# Fitting a nanobody to an XRE family regulator

How does a binder cover a surface where hydrophobic side chains lie among hydroxyls, charges and exposed backbone? Burying nonpolar groups generally pays, but polar groups stripped of water need new partners. That is the problem posed by this site of helices and loops on an XRE family transcriptional regulator from a Candidatus Saccharibacteria bacterium.

Target sequence: MNEAKLRKSIGSNLQKARKAKRLTQREVAEAVGLTTNYYATLEQGAAIASVETLYAVFKFLGVKASSIFPDRA

Starting nanobody: QVQLVETGGGLVQTGGSLRLSCKASGRTSSLAIMGWFRQAPGKERDFVAKILLKIGFATYADSVKGRFTISRDNASNMVYLLMNNLKPEDTAVYYCAAGPPVDGGYFNVATAAYWGQGTQVTVSS

Backbone model:
Amino acid sequence: MNEAKLRKSIGSNLQKARKAKRLTQREVAEAVGLTTNYYATLEQGAAIASVETLYAVFKFLGVKASSIFPDRA
Amino acid sequence: QVQLVETGGGLVQTGGSLRLSCKASGRTSSLAIMGWFRQAPGKERDFVAKILLKIGFATYADSVKGRFTISRDNASNMVYLLMNNLKPEDTAVYYCAAGPPVDGGYFNVATAAYWGQGTQVTVSS
């Protein structure tokens, strides 16, 4: 899996987790210290946040890293 | 604008404890992150701890994990750094820092928007 596909897979899984909790992108972004626009780019696979920020997003959404990062092929 | 004022520094023996306080005032509703940095004599200003104000998620430098605790009191716009089991290498000027939401979530010396004046912590043997 190339880097761009990985970012899009991570972003898609973040979106699914967020929507499952009925949260807006703004609500997630504010909780973890990101701008709403930047968080949106994470869900689109256009950027990736620091490891610490990703961890805060996982914690806020109540999900494990395994549910966000794709399985090995 | 946001103003940050640190208190609680001082002289303490090795193994002792101190609690630093940082009061934020001004347009504090714009803040997303607060934290602590320190600068030892002859060294650069280094990260110590940060906390996401909305959810209370804390992150620490490896050198202080298990000894230092950052916390916040939303009602009083206060952030605290409880420093236990202090060592001579913890001697430094400690700075409170804060910032609004940022792209990428990075909070470091280059990206922190507001700084306090610093408070001296000296740990003697």

Residues are numbered sequentially along each chain, without an antibody numbering scheme. All structures and effects here are computed, with each modelled complex judged at its interface; nothing is measured. Every variant is made from, and compared with, the best design so far, called the reference.

## 1. Ile55Pro

What happens when Ile55Pro puts proline in the binder's CDR2 loop?

Prediction: The modelled interface deteriorates. Isoleucine rests against target Ala31 and Phe60, whereas the variant cannot be placed reliably. Proline may lack the reach or distort the loop, and the starting design remains the reference.

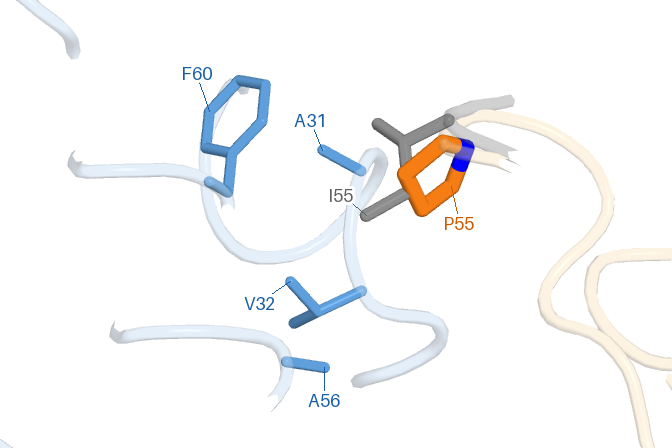
Ile55Pro, with the old side chain in gray, the new in orange, and target Ala31, Val32, Ala56 and Phe60 in blue. The close-ups each come from a single predicted structure, whose polar contacts are dashed; the text goes by what most predictions agree on, which may be fewer bonds.

## 2. Lys54Tyr

Next door in CDR2, what comes of trading a charge for an aromatic ring with Lys54Tyr?

Prediction: The mutation is tolerated. Tyrosine keeps lysine's contact with target Ala31 and also reaches Phe60, yet the added contact brings no clear benefit. The reference keeps lysine.

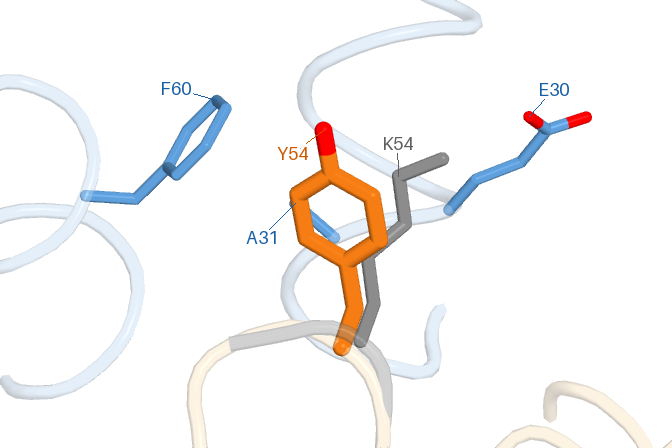
Lys54Tyr beside target Glu30, Ala31 and Phe60.

## 3. Val102Ile

Does the extra carbon of Val102Ile matter in CDR3?

Prediction: The modelled interface improves, and this variant becomes the reference. The backbone hydrogen bond to target Gly33 persists, another forms with the backbone of Thr35, and isoleucine lies against Leu34. These gains seem to outweigh the lost packing between binder Asp103 and target Tyr38.

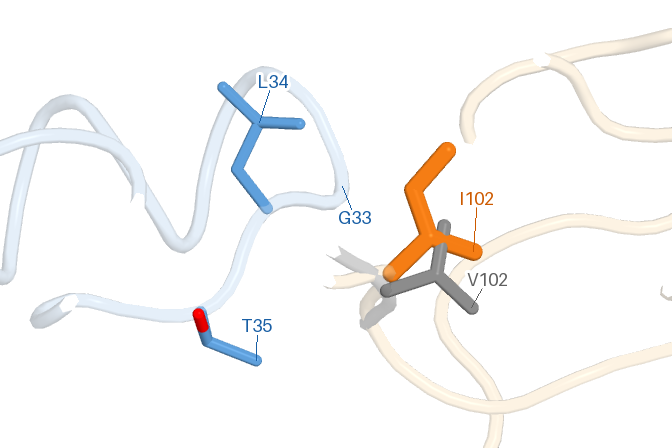
Val102Ile along target Gly33, Leu34 and Thr35.

## 4. Leu52Glu

How does CDR2 respond to the negative charge of Leu52Glu?

Prediction: The mutation is severely damaging, so leucine stays. Leucine meets target Val32, while glutamate yields no dependable model of the complex. A carboxylate probably pays too much to shed water against this nonpolar partner.

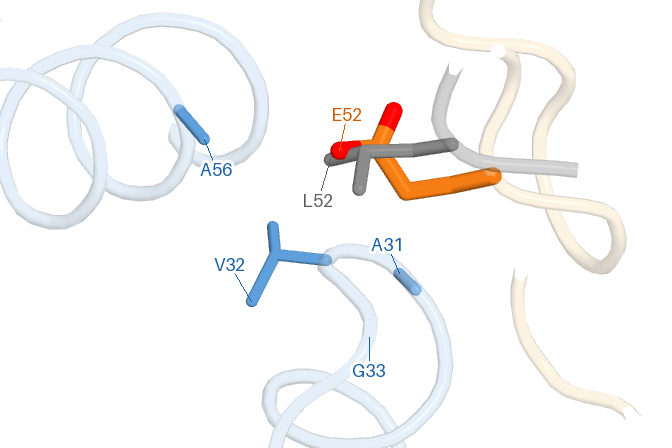
Leu52Glu near target Ala31, Val32, Gly33 and Ala56.

## 5. Thr59Ser

What follows when Thr59Ser removes a methyl group in CDR2?

Prediction: The modelled interface holds steady. Threonine leans on target Glu52 and serine hydrogen bonds to it, apparently an even trade. The reference is unchanged.

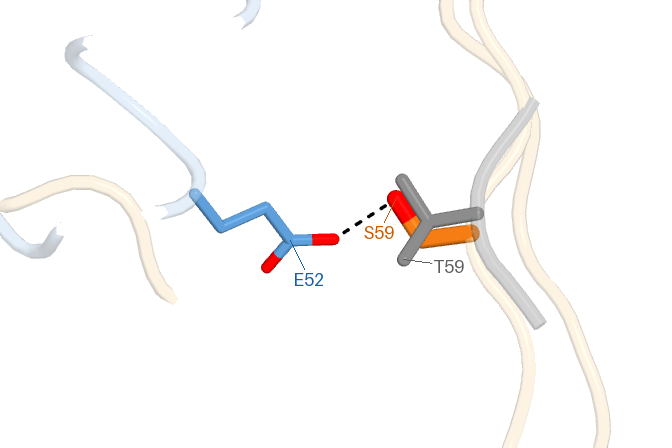
Thr59Ser beside target Glu52.

## 6. Ile102Thr

What does a smaller, polar side chain do in CDR3, with Ile102Thr?

Prediction: It is tolerated, though not carried forward. Contact with target Leu34 goes, the backbone bonds to Gly33 and Thr35 remain, and binder Asp103 regains contact with target Tyr38. Backbone pairing may matter more here than hydrophobicity.

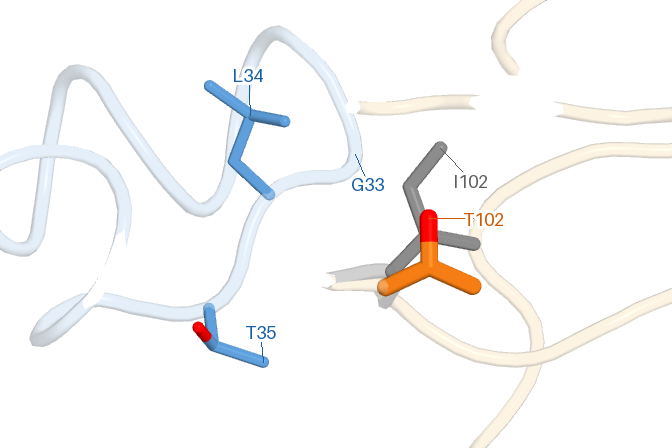
Ile102Thr along target Gly33, Leu34 and Thr35.

## 7. Pro101Tyr

What if Pro101Tyr exchanges one kind of ring for another in CDR3?

Prediction: The modelled interface deteriorates sharply, and proline is retained. Proline nestles against target Leu34 and Thr35; with tyrosine, the binder's placement becomes uncertain. Added bulk or lost backbone rigidity could be responsible.

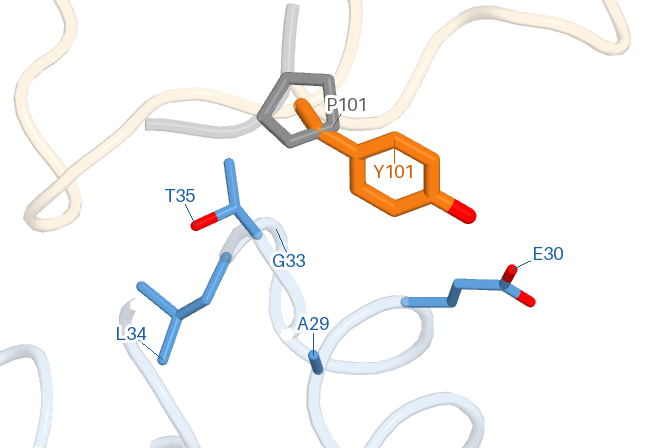
Pro101Tyr near target Glu30, Gly33, Leu34 and Thr35.

## 8. Lys54Val

How does a short, branched side chain fare in CDR2, with Lys54Val?

Prediction: The mutation is advantageous and joins Ile102 in the reference. Valine touches target Ala31 as lysine does, while binder Ala32 in CDR1 gains contact with target Gly33. Tyrosine also removes the charge, without benefit, so valine's compact shape may be what helps.

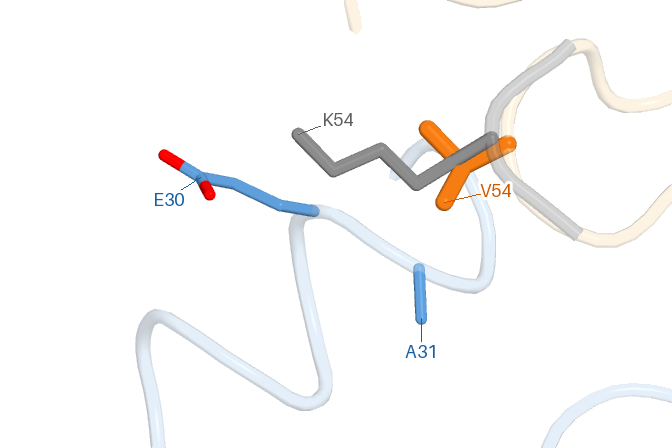
Lys54Val beside target Glu30 and Ala31.

## 9. Leu52Phe

What happens when Leu52Phe enlarges this CDR2 residue but keeps it hydrophobic?

Prediction: The change is strongly damaging and is discarded. Leucine's fit against target Val32 gives way to a complex with no trustworthy arrangement. Together with glutamate, this suggests that both shape and polarity matter here.

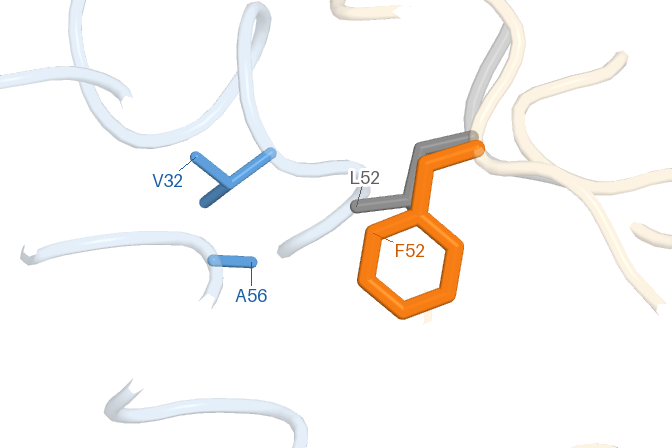
Leu52Phe near target Val32 and Ala56.

## 10. Ala32Met

What comes of lengthening a CDR1 side chain with Ala32Met?

Prediction: The modelled interface deteriorates greatly, so alanine remains. Alanine sits against target Gly33, whereas methionine contacts Glu30, and binder Asp103 stops packing against target Thr35. The longer side chain may shift how the binder sits.

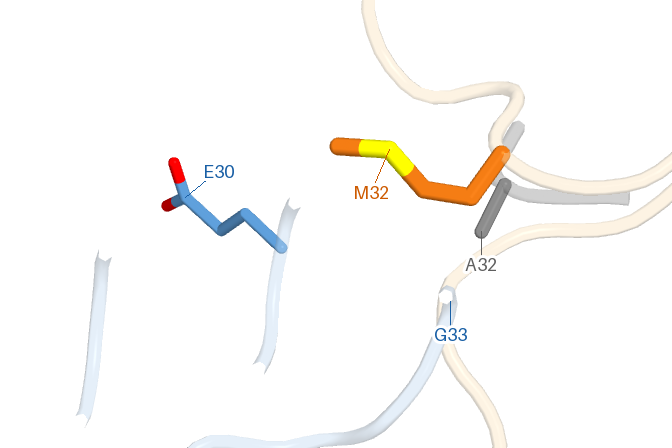
Ala32Met beside target Glu30 and Gly33.

## 11. Gly104Leu

How does CDR3 respond when Gly104Leu adds a side chain?

Prediction: The modelled interface improves greatly, making this variant the reference. Glycine only grazes target Tyr38 at this stage; leucine lies against Glu52 and hydrogen bonds through its backbone to Thr53.

The neighbours change partners too. Binder Ile102 and Asp103 lose their hydrogen bonds to target Thr35, while Asp103 gains bonds to Tyr38 and the backbone of Ser50. The benefit probably reflects a reseated loop as well as leucine's own contacts.

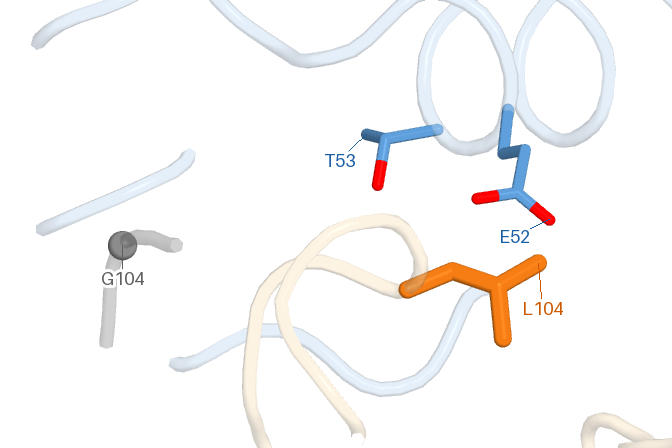
Gly104Leu near target Glu52 and Thr53, with the old binder laid onto the new pose.

## 12. Asp103Asn

What if Asp103Asn removes a CDR3 charge while keeping nearly the same shape?

Prediction: The mutation is severely damaging, and aspartate stays. Aspartate hydrogen bonds to target Tyr38, Ser50 and Thr53, but the asparagine variant cannot be positioned with confidence. A charged acceptor plausibly suits this cluster of donors better than a neutral amide.

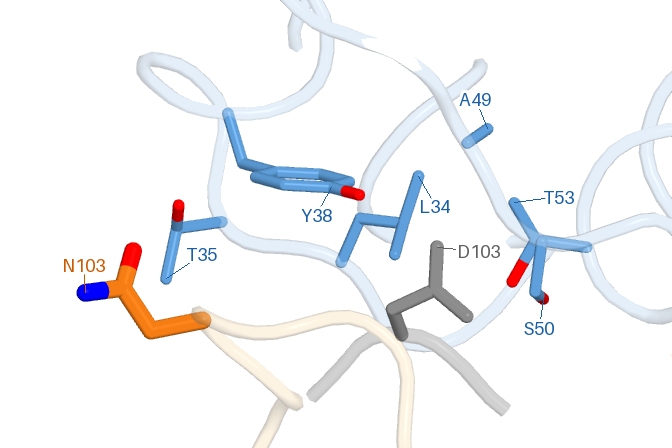
Asp103Asn near target Tyr38, Ser50 and Thr53, with the variant laid onto the earlier design's pose.

## 13. Asp103Pro

How does a rigid ring fare at the same position, with Asp103Pro?

Prediction: The modelled interface deteriorates steeply, leaving the reference as it is. Proline touches target Leu34 and Tyr38 but cannot reproduce aspartate's hydrogen bonds. Binder Gly105 also loses its backbone bond to target Ser50.

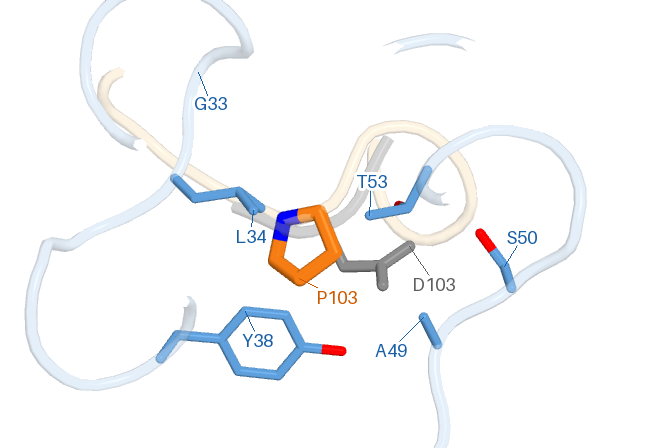
Asp103Pro among target Leu34, Tyr38, Ser50 and Thr53.

## 14. Thr59Ala

Does it matter when Thr59Ala removes a CDR2 hydroxyl?

Prediction: The mutation is tolerated but not adopted. In this reference, threonine both touches target Glu52 and hydrogen bonds to it, while alanine hardly reaches it. Taken with serine, this suggests the contact contributes little.

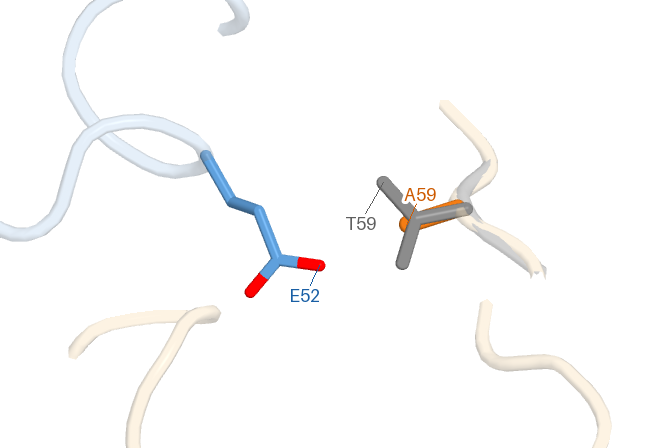
Thr59Ala beside target Glu52.

## 15. Asp103Gly

What follows when Asp103Gly trades a CDR3 side chain for flexibility?

Prediction: The change is highly damaging and is set aside. Aspartate's hydrogen bonds vanish, and glycine merely brushes target Thr35 and Tyr38. Binder Ile102 recovers its backbone bond to Thr35, but Leu104 loses its contacts with target Glu52 and Thr53, and Gly105 its bond to Ser50. Aspartate appears to hold its neighbours in place.

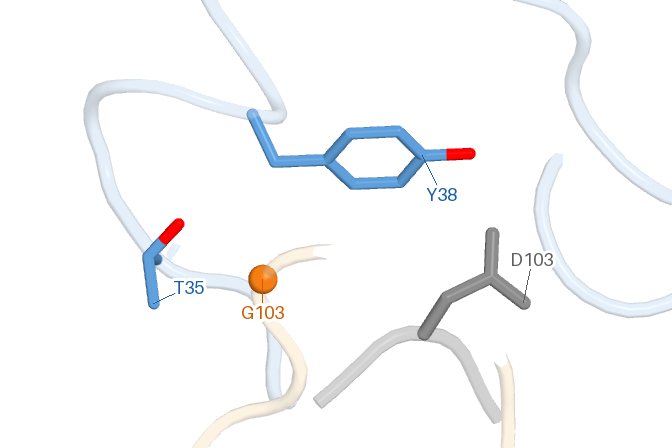
Asp103Gly near target Thr35 and Tyr38, with the old binder laid onto the new pose.

## 16. Gly105Arg

What does a long, positive side chain do in CDR3, with Gly105Arg?

Prediction: The modelled interface deteriorates sharply, and glycine is kept. Glycine's backbone bonds to target Ser50, whereas arginine rests against Ser50 and bonds to the backbone of Ile48. Binder Thr59 and Asp103 lose their packing against target Glu52 and Ser50, respectively, suggesting that the bulk unsettles the fit.

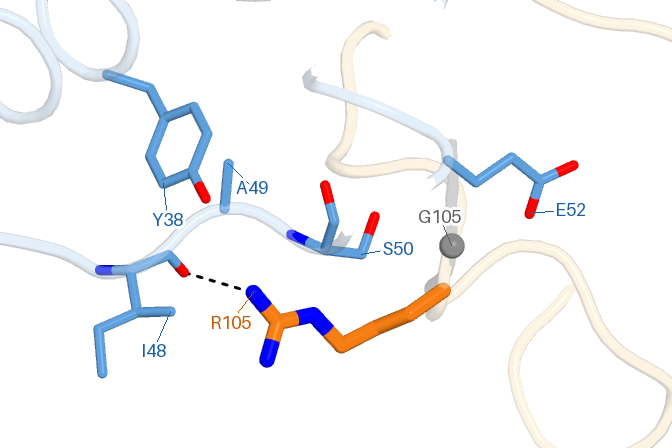
Gly105Arg among target Tyr38, Ile48, Ser50 and Glu52.

## What does this target want from a binder?

The best design overall carries Lys54Val, Val102Ile and Gly104Leu. Its interface is confidently modelled and predicted to be far better than the starting one.

Final nanobody: QVQLVETGGGLVQTGGSLRLSCKASGRTSSLAIMGWFRQAPGKERDFVAKILLVIGFATYADSVKGRFTISRDNASNMVYLLMNNLKPEDTAVYYCAAGPPIDLGYFNVATAAYWGQGTQVTVSS

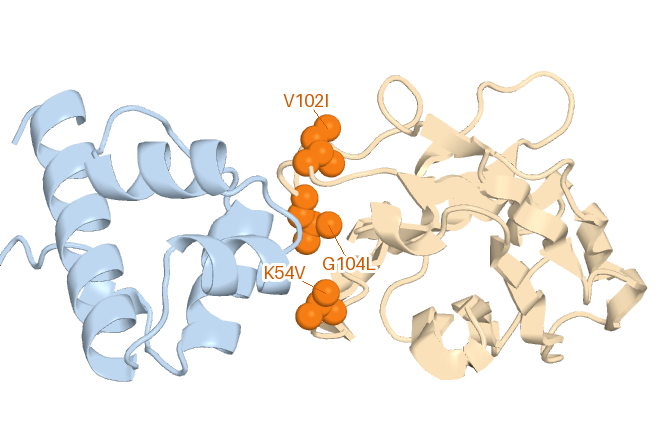
The final complex, with the target in pale blue, the binder in pale orange, and side chains that differ from the start as orange spheres.

In CDR2, the predictions favor well-fitted hydrophobic residues: Leu52 against target Val32, a compact Val54 against Ala31, and Ile55 against Ala31 and Phe60. Binder Phe57 covers target Tyr55, Ala56 and Lys59, and binder Lys50 forms a salt bridge with target Glu52, though no variant tests either.

In CDR3, they favor Asp103 as a charged hydrogen bond acceptor for target Tyr38, Ser50 and Thr53, with Leu104 beside it and Pro101 against target Leu34. Binder position 102 pairs through its backbone and accepts isoleucine or threonine, while position 59 in CDR2 tolerates threonine, serine or alanine.

The predictions argue against replacing the binder's Asp103, even with asparagine, and against proline at 55, glutamate or phenylalanine at 52, and added bulk at 32, 101 or 105.